Researcher: The target is an FMN-binding protein from Peptoniphilaceae, possibly a single domain of it, and the binder is a 65-residue minibinder.

Target: MTARRKIAALLLALATSLCGCAEKNAYKDGTYEGRGKGYNEKEPIVLHVVIEGGRISDIAVISHGESTEQVPQAESALEKLPGAMARKNTAMVDGIAGATETSAGLRAAVADALQKAGQSEPPA

Starting binder: SLEEITFDFRFLFETKEDAARKVIELVLFYRKRGIRPALFSARPKSDDPSKWLVDLRLGFLVEVN

This is the structural model for those sequences.
């Protein structure tokens, strides 16, 4: 390999390394519980993120304290955002207007679970 | 034409743990069958927060003859 090709390969490897943990790279397969503060600080949003084939396969909300009976937008966030996150393989999706805190809590909960999926390498 | 029919179910539990267990059971039941409910989750009952509700919404596309 010429020096230019070796330098290009090194830069590509470095760029890949810099983007590894923050990118939609392969997570370890499994089911991970994530928690995020929504509107109700005493009852956080608790969910499970299922990783299959290194990607988000499913996100299931287990429990929350959000005011879904009084705030239809909070129900809409809980109903729609987990599917959008799974389809895009990321916690980074737009929230629902009128449910900013519920949307933020869902994102935080999924990010929490994904951190565990990306940090679940066993010690030696 | 296709129309969507939804069924809403609501289950009452005395504890958060029982409600959460029910949600996990339902998630696993439907996921194994390739069905994704539109909504299920456990939440405190608004007029008596010592009790817990599990919401389940199933939607179906039905051909209208």
């Amino acid at each position: 390999m010429t020096a230019r090709r070796k330098i290009a390969a090194l830069l590509l490897a470095l760029a890949t390394s810099l983007c590894g943990c923050a990118e939609k790279n392969a997570y370890k397969d499994g089911t991970y519980e994530g928690r995020g503060k929504g509107y109700n600080e005493k009852e956080p949003i608790v969910l499970h993120v299922v990783i299959e084939g290194g990607r988000i396969s499913d996100i299931a909300v287990i429990s929350h304290g959000e005011s879904t009976e009084q705030v239809p937008q909070a129900e809409s966030a809980l109903e729609k955002l987990p599917g959008a996150m799974a389809r895009k393989n990321t916690a980074m999706v737009d929230g629902i207007a009128g449910a900013t805190e519920t949307s933020a809590g869902l994102r935080a909960a999924v990010a929490d679970a994904l951190q565990k999926a990306g940090q679940s390498e066993p010690p030696a | 034409s296709l129309e969507e029919i939804t069924f809403d179910f609501r289950f009452l539990f005395e504890t958060k743990e029982d409600a959460a267990r029910k949600v996990i059971e339902l998630v696993l039941f439907y996921r194994k069958r390739g069905i994704r409910p539109a909504l299920f989750s456990a939440r405190p009952k608004s007029d008596d927060p010592s009790k817990w509700l599990v919401d389940l919404r199933l939607g179906f596309l039905v051909e209208v003859n």

Where do they meet?

Modeller: At an exposed target strand, a nearby helix and the surrounding loops. The binder's second strand pairs with the target backbone at I62 and H64, while its helix lies over target H48, A60 and I62. These structures and all binding effects are model predictions, so experiments might show otherwise.

Researcher: What happens in the first step, with binder substitutions I24M and R43N?

Modeller: In the helix, I24 rests against target H48 and I62. On the second strand, R43 touches target H64, hydrogen-bonds to T68 and forms a salt bridge with E69. The variant is predicted to bind far worse, so the start remains the running best. No reliable binding arrangement emerges, and neither substitution can be singled out.

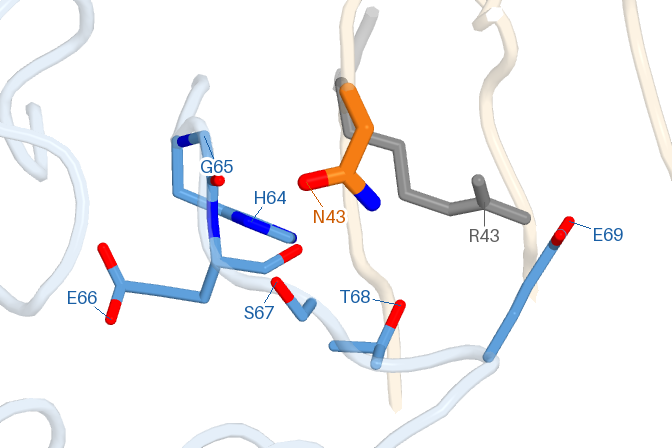
R43N overlaid on the earlier pose near target H64, T68 and E69, with the old side chain gray, the new one orange and target residues blue. Dashes in these pictures mark polar contacts in a single prediction; a bond that most other predictions lack is treated as absent in the text.

Researcher: And R36Y with S46N?

Modeller: Both sit in binder loops, where R36 forms a salt bridge with target D58 and S46 hydrogen-bonds to target E69. This pair scores far below the start and is dropped. Its placement is uncertain, leaving no contacts to explain why.

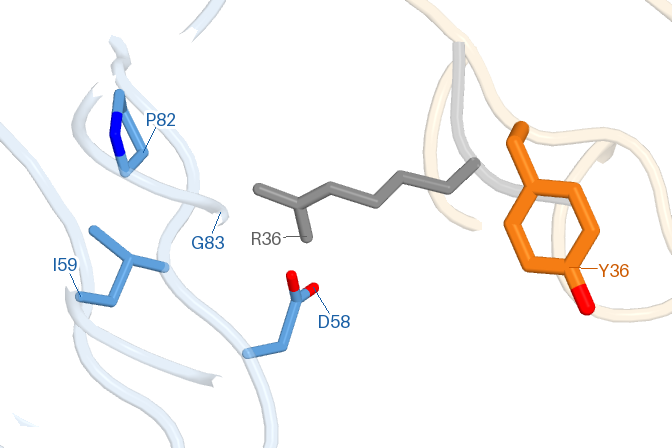
R36Y overlaid on the earlier pose near target D58 and I59.

Researcher: What about F40H and S41W, on the second strand?

Modeller: F40 only grazes target V61, while S41 touches V61 and hydrogen-bonds to target H64. The variant is predicted to bind far better and becomes the running best. H40 lies against target A60 and V61, hydrogen-bonding to the V61 backbone. W41 keeps the H64 bond and spreads across target V61, H64, E75, L78 and E79, while binder L39 loses touch with L78. The broad indole ring and the added hydrogen bond could each help, but they arrive together.

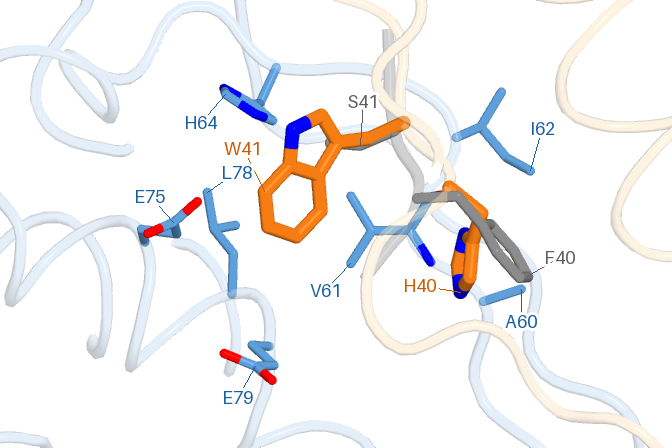
S41W and F40H beside target A60, V61, H64, E75, L78 and E79.

Researcher: With those carried forward, how does R43K fare?

Modeller: R43 lies against target H64 and E69, pairing with the latter's charge. Lysine scores far below the running best, with no dependable pose. Since it is also positive, charge alone appears insufficient here.

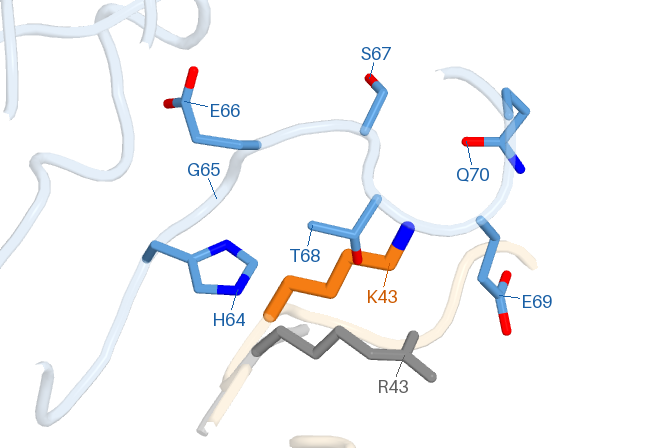
R43K overlaid on the earlier pose near target H64, T68 and E69.

Researcher: What if R36H and R43H come together?

Modeller: R36 has its salt bridge to target D58 and a hydrogen bond to the I59 backbone, and R43 meets target H64 and E69. Predicted binding is about the same, so the running best stays. H36 has no stable contact, while H43 still lies against H64 and E69 without a salt bridge. Neither bridge seems essential, and the flat imidazole may stand in for arginine's flat guanidinium group at 43.

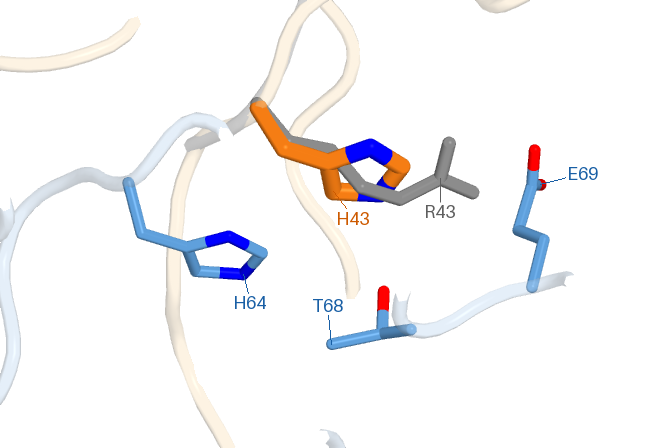
R43H beside target H64, T68 and E69.

Researcher: What does W52Y do, on the third strand?

Modeller: W52 rests against E43 in a target loop. With tyrosine, the design is predicted to bind far worse and cannot be placed reliably. The smaller ring may supply too little surface, either for that loop or for the binder's own fold.

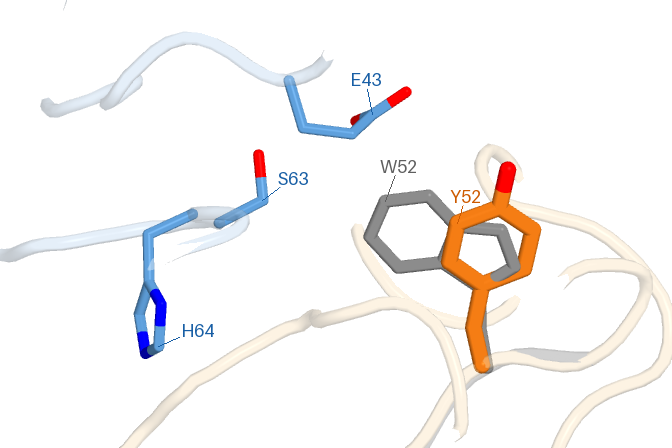
W52Y overlaid on the earlier pose near target E43, S63 and H64.

Researcher: And A42G with W52K?

Modeller: A42, on the second strand, makes the backbone hydrogen bonds to target I62 and H64 and touches S63, while W52 meets target E43. The result scores far below the running best, without a settled pose. Glycine could loosen the strand and lysine removes an aromatic surface, but their effects are not separated.

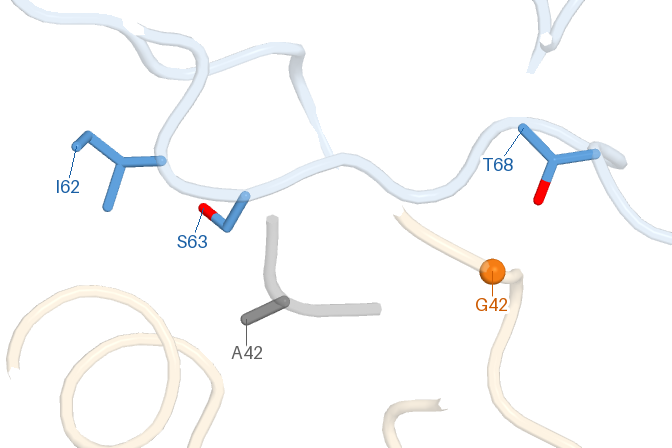
A42G overlaid on the earlier pose near target I62, S63 and T68.

Researcher: How about W41Y with W52Q?

Modeller: W41 spans target V61, H64 and the helix, and W52 covers target E43. Replacing both gives a design predicted to bind far worse. There is no trustworthy complex to inspect, and the loss cannot be assigned to either position.

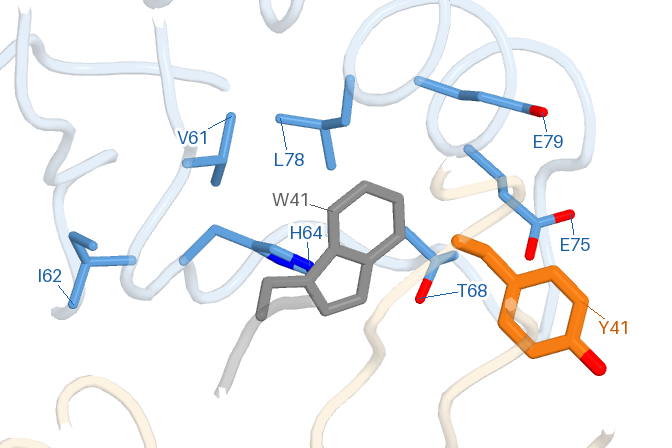
W41Y overlaid on the earlier pose near target V61, H64, E75 and L78.

Researcher: What happens with W41A alone?

Modeller: It removes the ring that hydrogen-bonds to target H64 and touches V61, E75, L78 and E79. This scores far below the running best, and its docking is uncertain. In this particular design, with histidine at 40, the binder seems to depend on that ring.

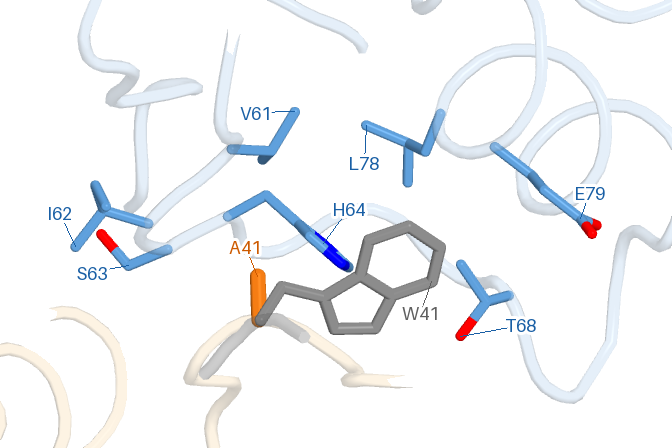
W41A beside target V61, H64, L78 and E79.

Researcher: And H40V with P44Y?

Modeller: H40 touches target A60 and V61 and bonds to the V61 backbone. P44, further along the strand, sits against target G65. The pair is predicted to bind far worse, with no clear placement. Tyrosine might crowd the loop at G65, though valine could also be responsible.

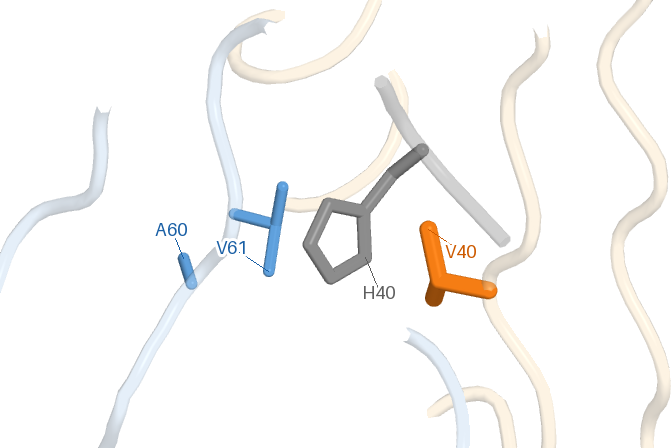
H40V overlaid on the earlier pose near target A60 and V61.

Researcher: What about H40L by itself?

Modeller: Again this replaces the histidine that meets target A60 and V61. Leucine scores above the running best and is carried forward. Yet L40 only brushes V61, binder R36 loses its bond to the target I59 backbone, and W41 loses target E79. The contacts don't explain the gain.

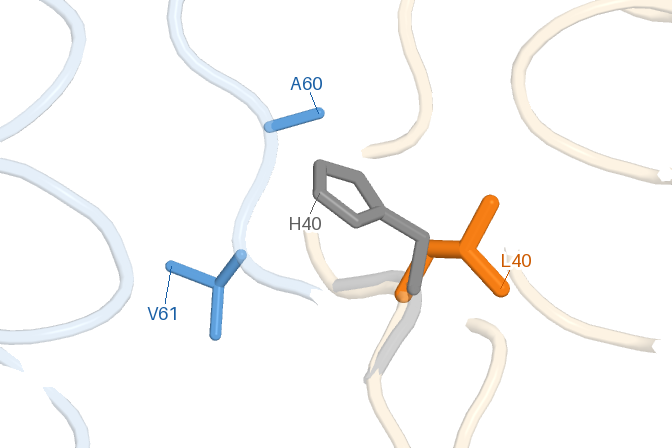
H40L beside target A60 and V61.

Researcher: From that design, what do W41Q and W52H do?

Modeller: W41 now touches target V61, H64, E75 and L78 and still bonds to H64, while W52 remains against target E43. This step falls far below the running best and yields no reliable pose. Given the earlier result for W52Y, losing W52 may be enough to account for it.

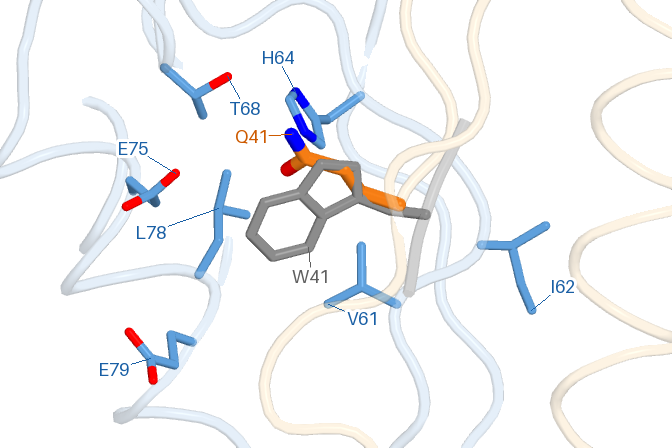
W41Q overlaid on the earlier pose near target V61, H64, E75 and L78.

Researcher: And E14D with W41A?

Modeller: E14, in a binder loop, has no lasting target contact, whereas W41 reaches from target V61 and H64 to the helix. The variant scores about level with the running best and is not kept. D14 makes no stable contact either, and A41 touches only V61. Elsewhere, binder R31 gains a salt bridge to target D58, R36 bonds to the target I59 backbone, and L39 regains target L78. These may compensate. Both L40 and D14 distinguish this from the earlier alanine variant, so the need for W41 seems to depend on context.

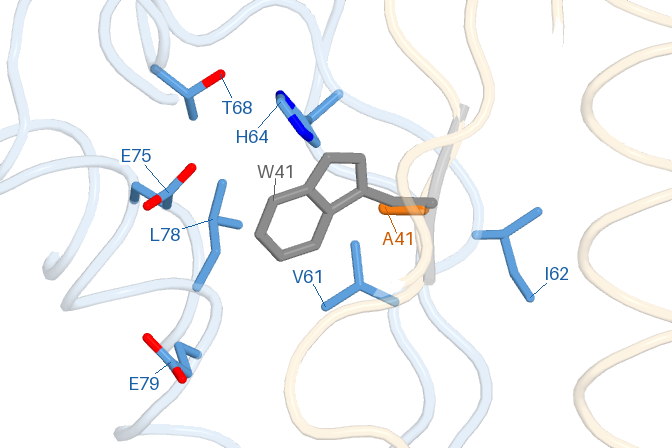
W41A beside target V61, H64, E75 and L78.

Researcher: How does A42I fare?

Modeller: A42 pairs with the backbone of target I62 and H64, its methyl group beside S63. With isoleucine, the design is predicted to bind far worse and has no convincing pose. A bulky, branched side chain probably lacks room where the strands meet.

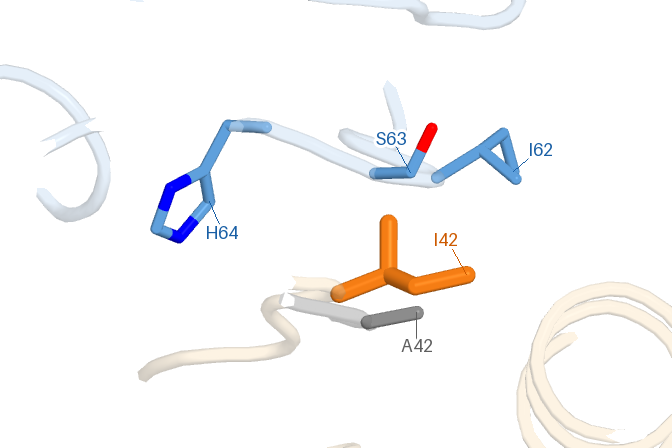
A42I overlaid on the earlier pose near target I62, S63 and H64.

Researcher: And A42S?

Modeller: This replaces the same methyl beside target S63. Predicted binding is essentially unchanged, and alanine stays. S42 keeps both backbone bonds and adds a hydrogen bond to the target I62 backbone, while the S63 contact goes and binder L39 loses target E79. Serine seems small enough to preserve the pairing.

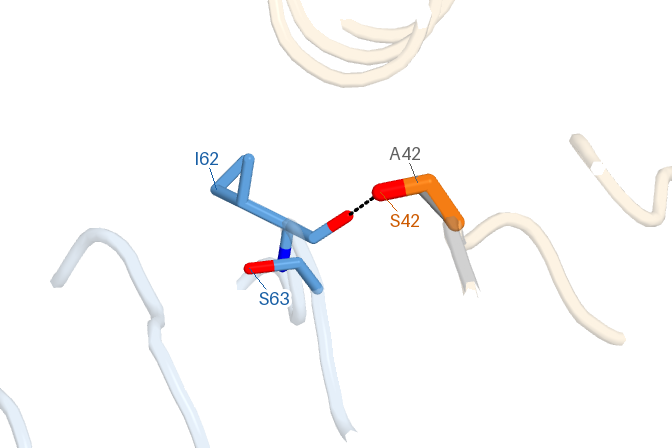
A42S beside target I62 and S63.

Researcher: What about L40P with R43Y?

Modeller: L40 grazes target V61, and R43 lies against target H64 and forms its E69 salt bridge. Together the substitutions score far below the running best. P40 still grazes V61, and Y43 touches H64 and E69 without the bridge. Histidine also lacked that bridge, so its loss is a weak explanation. Proline may distort the strand, but this step does not isolate it.

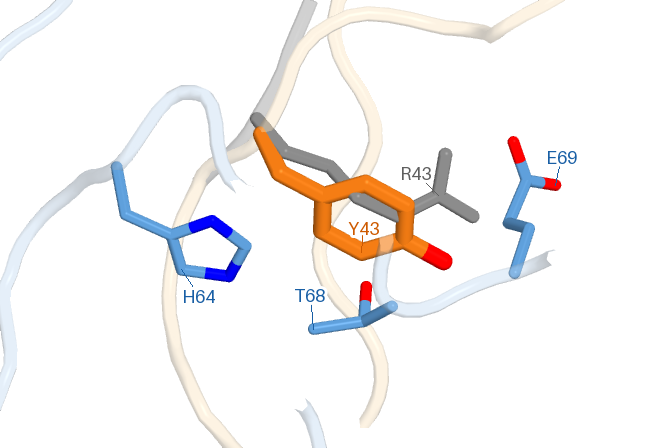
R43Y beside target H64, T68 and E69.

Researcher: What does W41Y do alone?

Modeller: W41 covers target V61, H64, E75 and L78, with a hydrogen bond to H64. Tyrosine is predicted to bind about as well, leaving the running best in place. Y41 retains contact with V61, H64 and L78 without that bond, and binder R57, on the third strand, gains a salt bridge to target E79. Another aromatic ring apparently serves here.

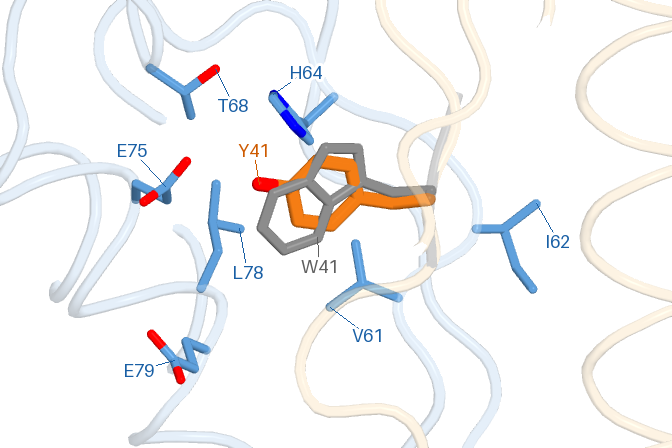
W41Y beside target V61, H64, E75 and L78.

Researcher: And W52V?

Modeller: That takes away the indole lying against target E43. Valine scores far below the running best, with no dependable placement. Although it generally suits strands, it probably cannot replace tryptophan's broad surface.

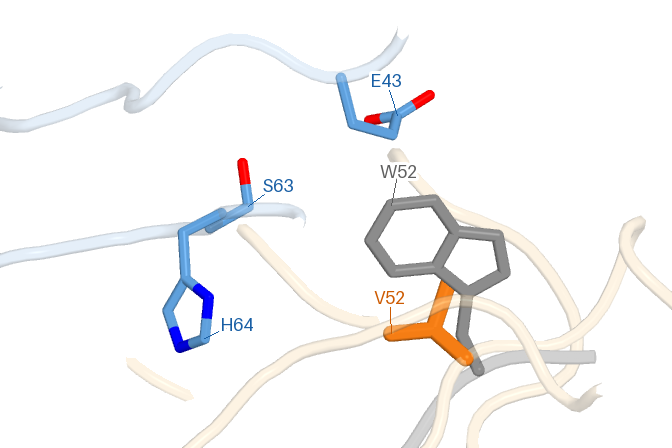
W52V overlaid on the earlier pose near target E43, S63 and H64.

Researcher: How about W41S with S46R?

Modeller: W41 spans target V61, H64, E75 and L78, while S46 only skims target E69. The pair scores about the same as the running best and is not adopted. S41 touches V61 and hydrogen-bonds to H64, and R46 reaches target Q70. Binder A38 and L39 gain target E79 and L78 respectively, and R36 bonds to the target I59 backbone. Those contacts may offset the missing ring.

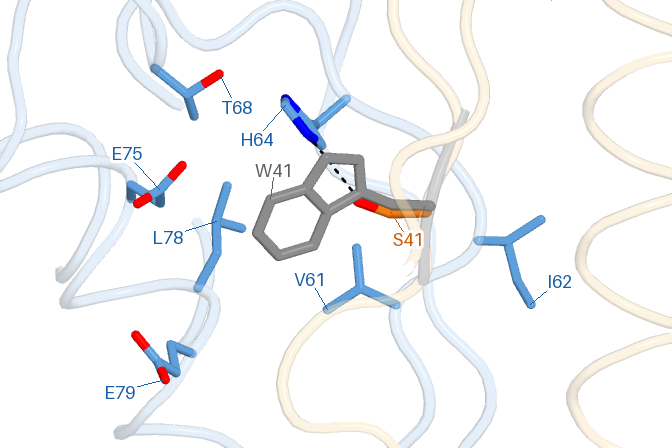
W41S beside target V61, H64, L78 and E79.

Researcher: Which design is best overall?

Modeller: The one with F40L and S41W relative to the start. It is predicted to bind far better than the starting design, and its interface is modelled with confidence.

Its sequence: SLEEITFDFRFLFETKEDAARKVIELVLFYRKRGIRPALLWARPKSDDPSKWLVDLRLGFLVEVN

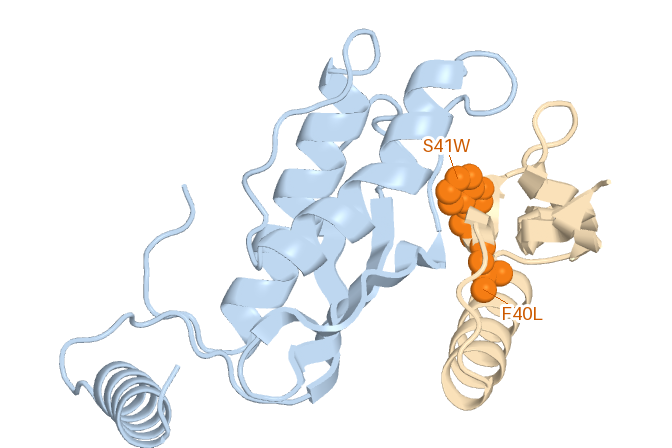
The whole final complex, with the target pale blue, the binder pale orange and the side chains changed by F40L and S41W as orange spheres.

Researcher: So what does this target want from a binder?

Modeller: The predictions favor a strand paired with target I62 and H64, with a small side chain, alanine or serine, at binder position 42. They favor tryptophan at 52 against target E43, since every variant replacing it scores far lower. Leucine is preferred to histidine at 40. With L40 present, position 41 can cover target V61, H64 and L78 using tryptophan or tyrosine, and alanine or serine holds level alongside a second substitution. At 43, arginine suits target H64 and E69, and histidine is tolerated together with R36H.

Around these, the modelled interface has hydrophobic binder V23, I24 and V27 over target H48, A60 and I62, with binder L39 against the target helix and P44 against target G65. Basic binder residues R10, K16, R31, R36 and R57 meet target E69, E43, E52, D58 and E75 respectively, though none of these surrounding positions is varied alone.

The predictions argue against bulk at 42, lysine at 43 and smaller residues at 52. Glycine at 42 and proline at 40 also look risky, though each appears only in a paired substitution.